Q: What is the target, and where does the binder sit?

A: It is a bacterial arsenate reductase. The binder, a helical minibinder of 73 residues, covers a patch of helices and loops rich in charged and polar side chains. All structures and binding effects here are computed, not measured.

Q: The target sequence is: MTRIYHNPRCGTSRTVLQALQEHGENPEIIEYLKTPPSRDELLRLIADAGLSVRQAVRSKEALYQELKLDDPAVDDERLVAAMLEHPVLINRPFVVTGRGTRLCRPADVLQDIL

The starting binder is: SVYRAVKGLPRRQRRRLGRIQSEFDDVRDPREFERLAREVRRRIRRAGLPPRLARDMRAALEVLRREFRRFHQ

Predicted complex (target, then binder):
Amino acid sequence: MTRIYHNPRCGTSRTVLQALQEHGENPEIIEYLKTPPSRDELLRLIADAGLSVRQAVRSKEALYQELKLDDPAVDDERLVAAMLEHPVLINRPFVVTGRGTRLCRPADVLQDIL
Amino acid sequence: SVYRAVKGLPRRQRRRLGRIQSEFDDVRDPREFERLAREVRRRIRRAGLPPRLARDMRAALEVLRREFRRFHQ
Repeated sequence: MTRIYHNPRCGTSRTVLQALQEHGENPEIIEYLKTPPSRDELLRLIADAGLSVRQAVRSKEALYQELKLDDPAVDDERLVAAMLEHPVLINRPFVVTGRGTRLCRPADVLQDIL
Repeated sequence: SVYRAVKGLPRRQRRRLGRIQSEFDDVRDPREFERLAREVRRRIRRAGLPPRLARDMRAALEVLRREFRRFHQ
């Protein structure tokens, strides 16, 4: 089953959703800002995508600097807690298909799992 | 869409255009959009790309402009 963790206000997220639909997929659309992933779900997405926890954090958010998450001494547990408390910090879009999981940023990364 | 517009390009250029798109992800002000778009066009010119590839990259940027206008009125 194909799934996208979608932010409709994000151009890249919209492009990836469009690409999935044009490829003939019928993805489950999870607006993670409204329906945040659980801790286990978030950790699974990050691990399956082959990312470090820090790579999954959206560093362009003002909140990233405000919470001082840019400090390299901040460990994974604190980054995960921050993302769970403030879902805007979760980078997007994560996509799950029958062929794998990726953070599709840039959108072309989607090709790896179609 | 931007994805479709870049589909026929070499992978390196598709990735480059995707990174450019990411710069526009949170832009909501039309003036900021046009300022960034002008800077991106300058970067394309300075890159010294083959003319066909440069043309395709500029066309993808125009698709991005149309999608911005549709989404933001």

Does the binder mutation F71R gain or lose affinity?

A: Neither; predicted affinity is about the same, so the starting design stays. In helix 4, F71 lies against target R9 and R14. Arginine keeps only the R14 contact, bringing like charges together. A new backbone hydrogen bond between binder D25 and target G11 may compensate.

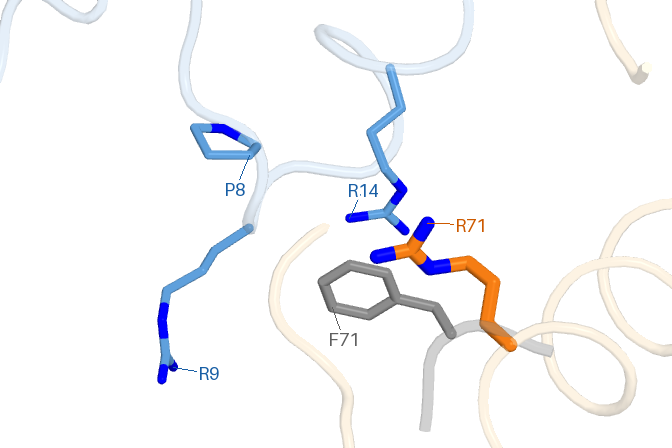
F71R, with the old side chain gray, the new one orange, and target P8, R9 and R14 blue. Throughout, dashed lines are the polar contacts of just the one model drawn; the description keeps to bonds found in a majority of the models.

Q: Might S22E be expected to bind more poorly?

A: No, it should bind better, and it becomes the best design so far. In helix 2, serine hydrogen-bonds to target R105 and, through its backbone, to target K60. Glutamate rests against R105 and forms a salt bridge, which plausibly suits this basic patch.

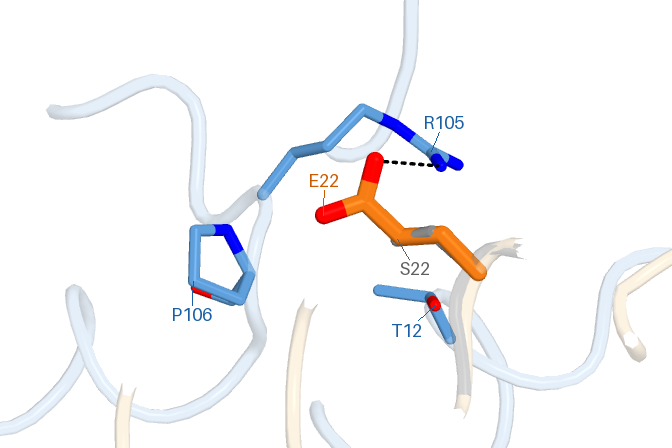
S22E beside target T12, R105 and P106.

Q: Does R70I sacrifice binding strength?

A: No, predicted strength is preserved, though the mutation is not kept. R70, in helix 4, only grazes target Q18, and isoleucine makes no lasting contact, so there seems little to lose.

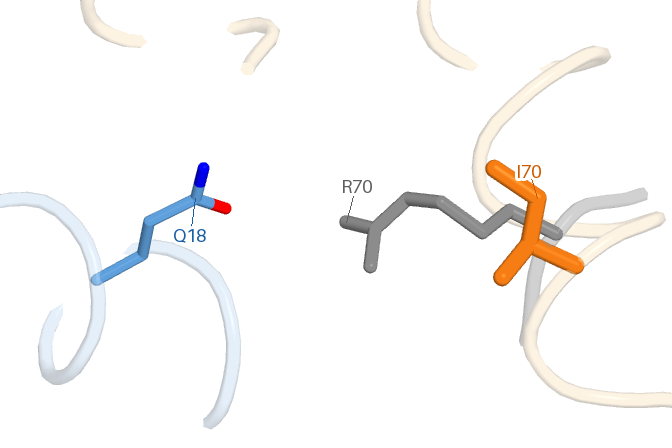
R70I near target Q18.

Q: Is binding enhanced by R16E, A37L and F71Y together?

A: Yes, modelled binding is enhanced, and all three carry forward. Positions 16 and 37, in helices 2 and 3, stay off the target, while tyrosine leans on target R14 as phenylalanine does. Binder Y3 shifts from target A107, D108 and L110 to Q18 and E22, and binder Q21 gains a hydrogen bond to the target G11 backbone. No single mutation can take the credit.

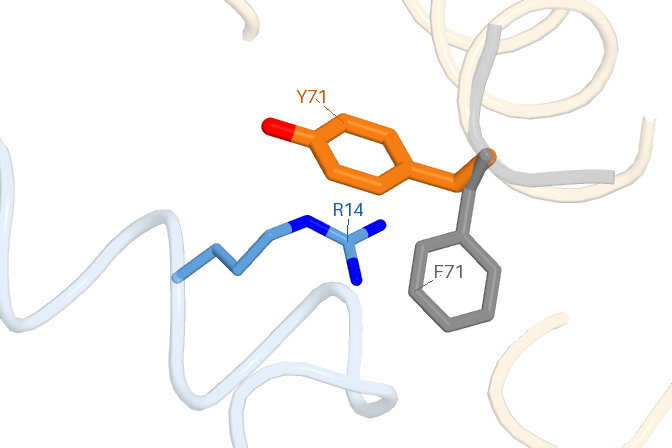
F71Y beside target R14, with the old binder overlaid on the new pose.

Q: Do S1G and Y71R bring about stronger binding than the best design so far?

A: No, predicted binding weakens greatly. Glycine removes the binder's N-terminal hydrogen bond to target Q18, and arginine puts positive charge beside target R14. Binder Y3 also leaves target Q18 and E22. Either mutation could contribute, and neither is kept.

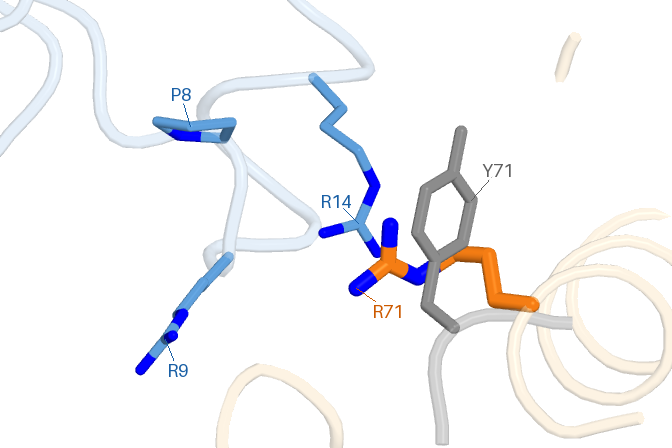
Y71R with target P8, R9 and R14.

Q: Does the L64I mutant gain or lose affinity?

A: Neither; computed affinity is conserved, and leucine stays. Neither side chain engages the target from this helix 4 position. Binder D26 gains a salt bridge to target R92, without evident benefit.

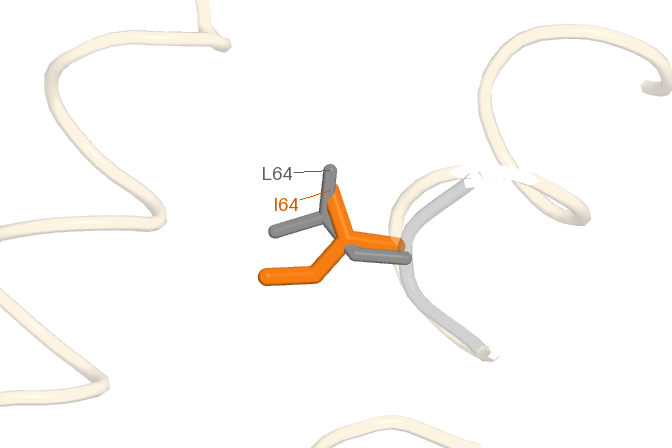
L64I, with no target residue close enough to draw.

Q: Might D26Q bind more poorly?

A: Yes, poorer binding is expected, so aspartate stays. From helix 2, D26 forms salt bridges with target R58 and K60, whereas glutamine merely rests against K60. A neutral amide apparently cannot replace the negative charge there.

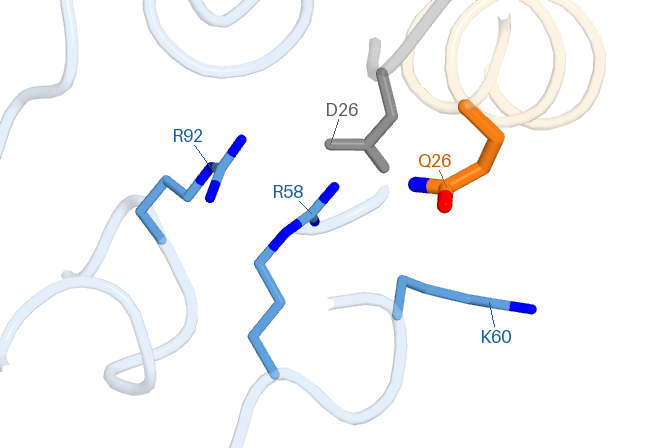
D26Q among target R58, K60 and R92.

Q: Does Y71R alone sacrifice strength?

A: Yes, predicted strength falls, and tyrosine stays. Arginine still touches target R14, but repulsion is an incomplete explanation, since F71R is tolerated in the starting design. Here binder Y3 and Q21 also lose the contacts gained in the triple mutant, so tyrosine may help support that arrangement.

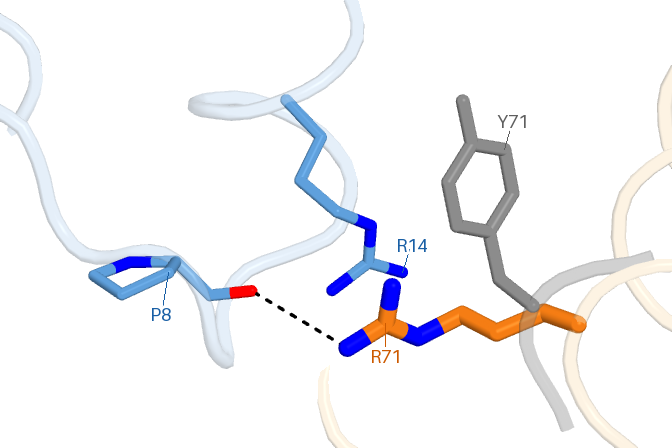
Y71R near target P8 and R14, with the old binder overlaid on the new pose.

Q: Is binding enhanced by E67W?

A: No, it is sharply diminished in the prediction, and the mutation is dropped. E67, in helix 4, forms a salt bridge with target R14. Tryptophan instead lies against target T15 and Q18, suggesting that added bulk is a poor substitute for the charge pair.

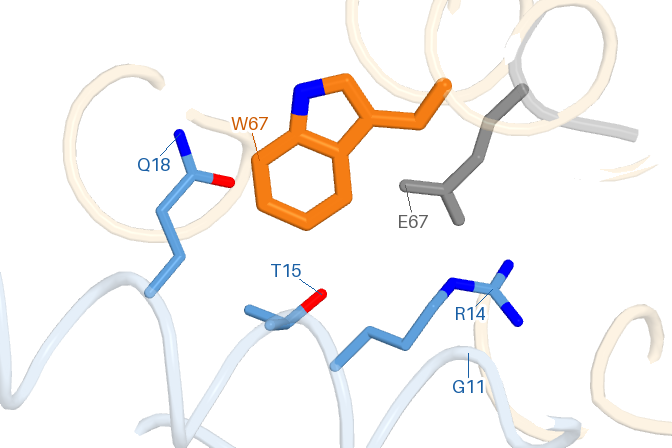
E67W with target G11, R14, T15 and Q18.

Q: Does E22Y in the binder bring about stronger binding?

A: No, modelled binding is far weaker, so glutamate stays. Tyrosine still touches target R105 but loses the salt bridge, along with the contact with target P106 and the backbone hydrogen bond to target K60. Both the missing charge and the large ring may matter.

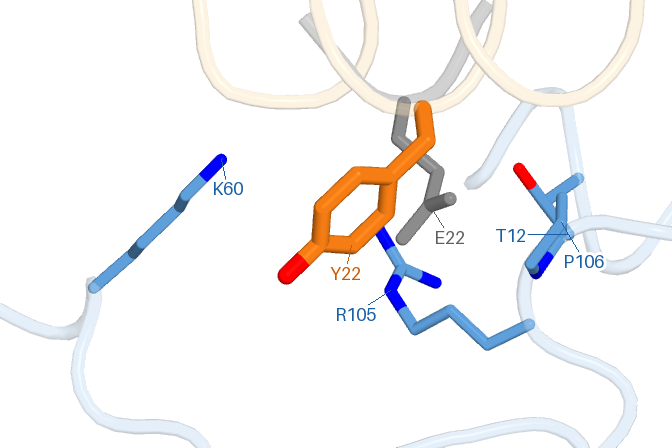
Binder E22Y among target T12, K60, R105 and P106.

Q: Does the binder gain or lose affinity with L17M and E22S?

A: It gains predicted affinity and becomes the best design so far. Position 17, in helix 2, has no stable target contact either way. The restored serine keeps just a hydrogen bond to target R105, and binder D26 loses its salt bridge to target K60, so the contacts do not explain the gain. Since S22E alone helps in the earlier design, methionine may be responsible, but no mutant isolates it.

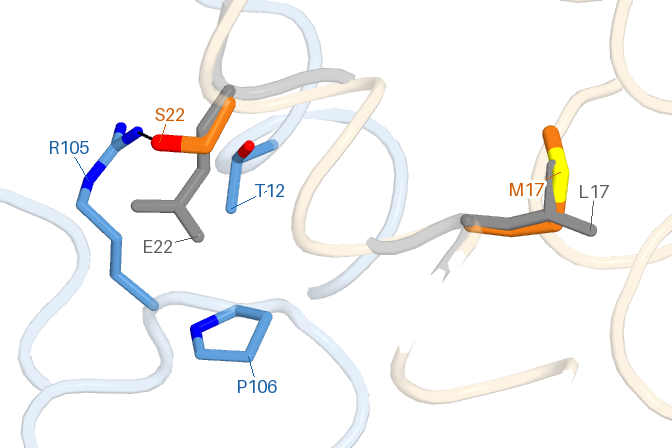
Binder E22S and L17M, with target T12, R105 and P106.

Q: Might L9Y be expected to bind more poorly?

A: Yes, much poorer binding is expected, and leucine stays. Neither residue at this loop position holds onto the target. However, binder S1 loses its hydrogen bond to target Q18, and binder Y3 moves from target Q18 and E22 to A107, D108 and Q111. The larger ring may reposition helix 1.

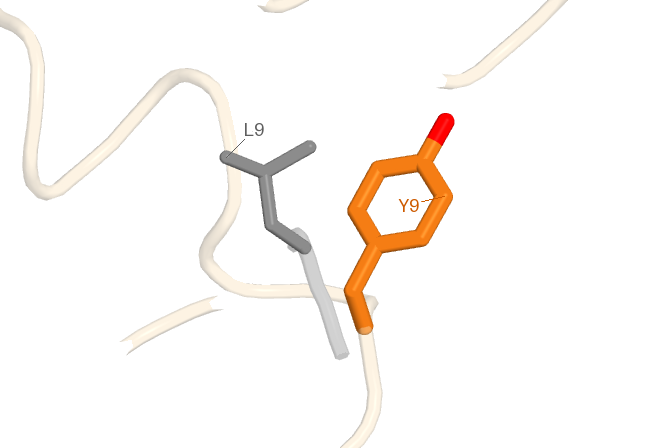
L9Y, with the old binder overlaid on the new pose and no target residue near enough to draw.

Q: Do L53F and R70I sacrifice strength?

A: Yes, computed strength drops, and neither is kept. Both helix 4 positions lack lasting target contacts before and after, so the interface offers no explanation. The earlier tolerance of R70I points tentatively to L53F.

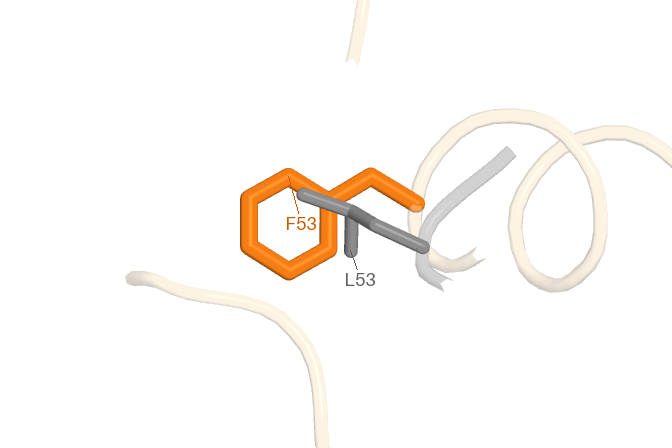
L53F, with no target residue within drawing range.

Q: Is binding enhanced by S22E, F33L and M57L?

A: No, predicted binding is diminished, and the set is dropped. Glutamate regains its salt bridge to target R105, as does binder D26 to target K60. Positions 33 and 57, in helices 3 and 4, remain off the target. The leucines might disturb the binder's own packing, or glutamate might suit this version less well.

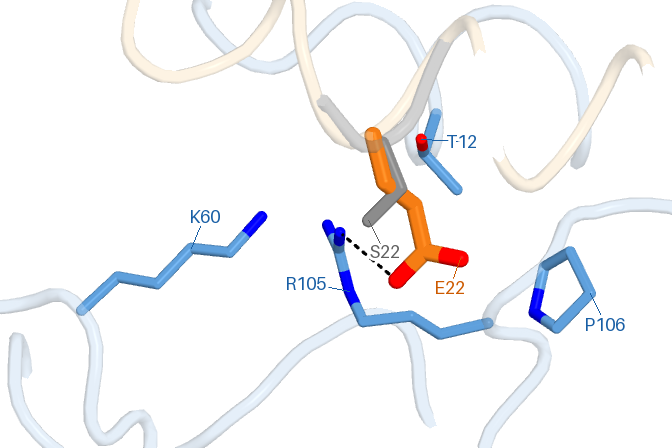
S22E with target T12, K60, R105 and P106.

Q: Do R11K, R15M and Y71W bring about stronger binding?

A: No, modelled binding roughly matches the best design so far, which stays. In helix 2, position 11 only brushes the target either way, while methionine gives up a salt bridge to target D108 but lies against it and P106. Tryptophan touches target P8 as well as R14. The added contacts may offset the lost charge pair.

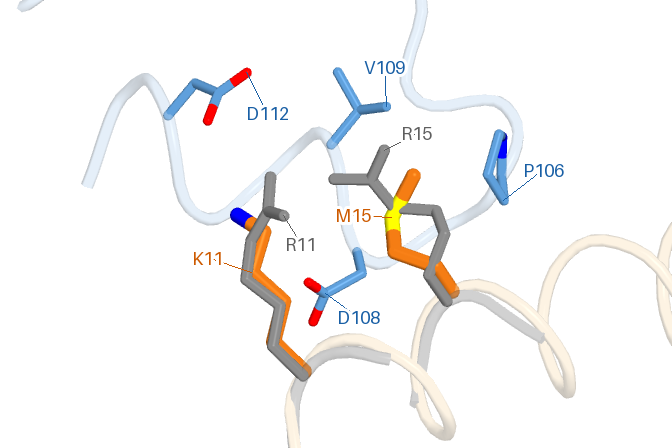
R15M and R11K near target P106, D108, V109 and D112.

Q: Does the mutant with R4I, G18P and Q21R gain or lose affinity?

A: It is predicted to lose a great deal and is discarded. Its placement is too uncertain to describe new contacts. Beforehand, R4 in helix 1 pairs with target E22, G18 grazes target P106, and Q21 hydrogen-bonds to target T15 and the G11 backbone. Isoleucine removes a charge, proline may distort helix 2, and arginine may crowd a snug polar site, but their effects cannot be separated.

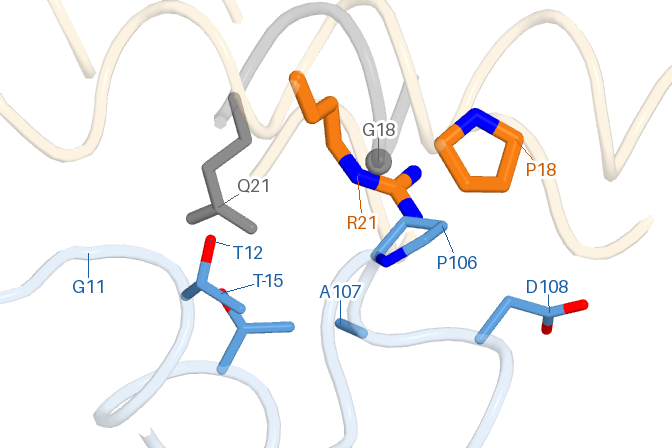
Q21R and G18P overlaid on the earlier design's pose, near target G11, T12, T15 and P106.

Q: Which design is best overall?

A: The one carrying R16E, L17M, A37L and F71Y, with position 22 back to serine. It is predicted to bind far better than the start, with a confidently modelled interface.

Its sequence is: SVYRAVKGLPRRQRREMGRIQSEFDDVRDPREFERLLREVRRRIRRAGLPPRLARDMRAALEVLRREFRRYHQ

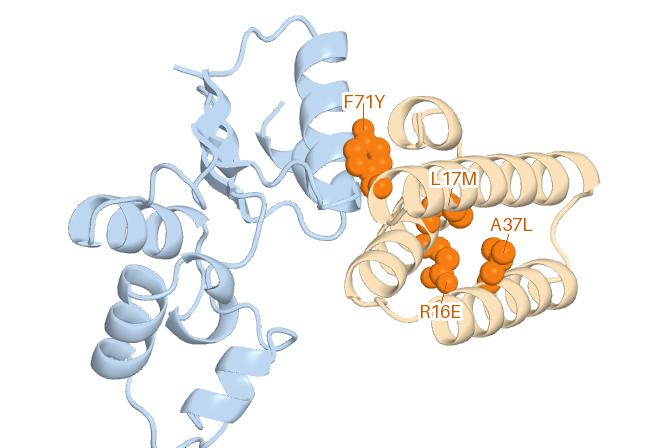
The final complex, with the target pale blue, the binder pale orange, and side chains that differ from the start as orange spheres.

Q: What does this target want from a binder?

A: The predictions favor acidic side chains facing its arginines: binder E67 with target R14, D26 with target R58, and D25 with target R105. Single mutations support the first two; D25 rests on contacts alone. Basic binder residues meet the target's acids, with R4 and K7 at target E22 and binder R14 and R15 at target D108, although R15 appears replaceable alongside other changes.

Polar binder residues supply hydrogen bonds, S1 to target Q18 and Q21 to target G11 and T15. Binder position 22 accepts serine or glutamate, depending on context. Aromatic rings add packing, with Y3 against target Q18, A19 and E22, and Y71 against target R14.

The predictions disfavor neutralizing binder D26, placing large rings at binder positions 9, 22 or 67, replacing Y71 with arginine, and combining R4I, G18P and Q21R. Positions away from the target also deserve care, since a mutation there can change predicted binding without making any contact of its own.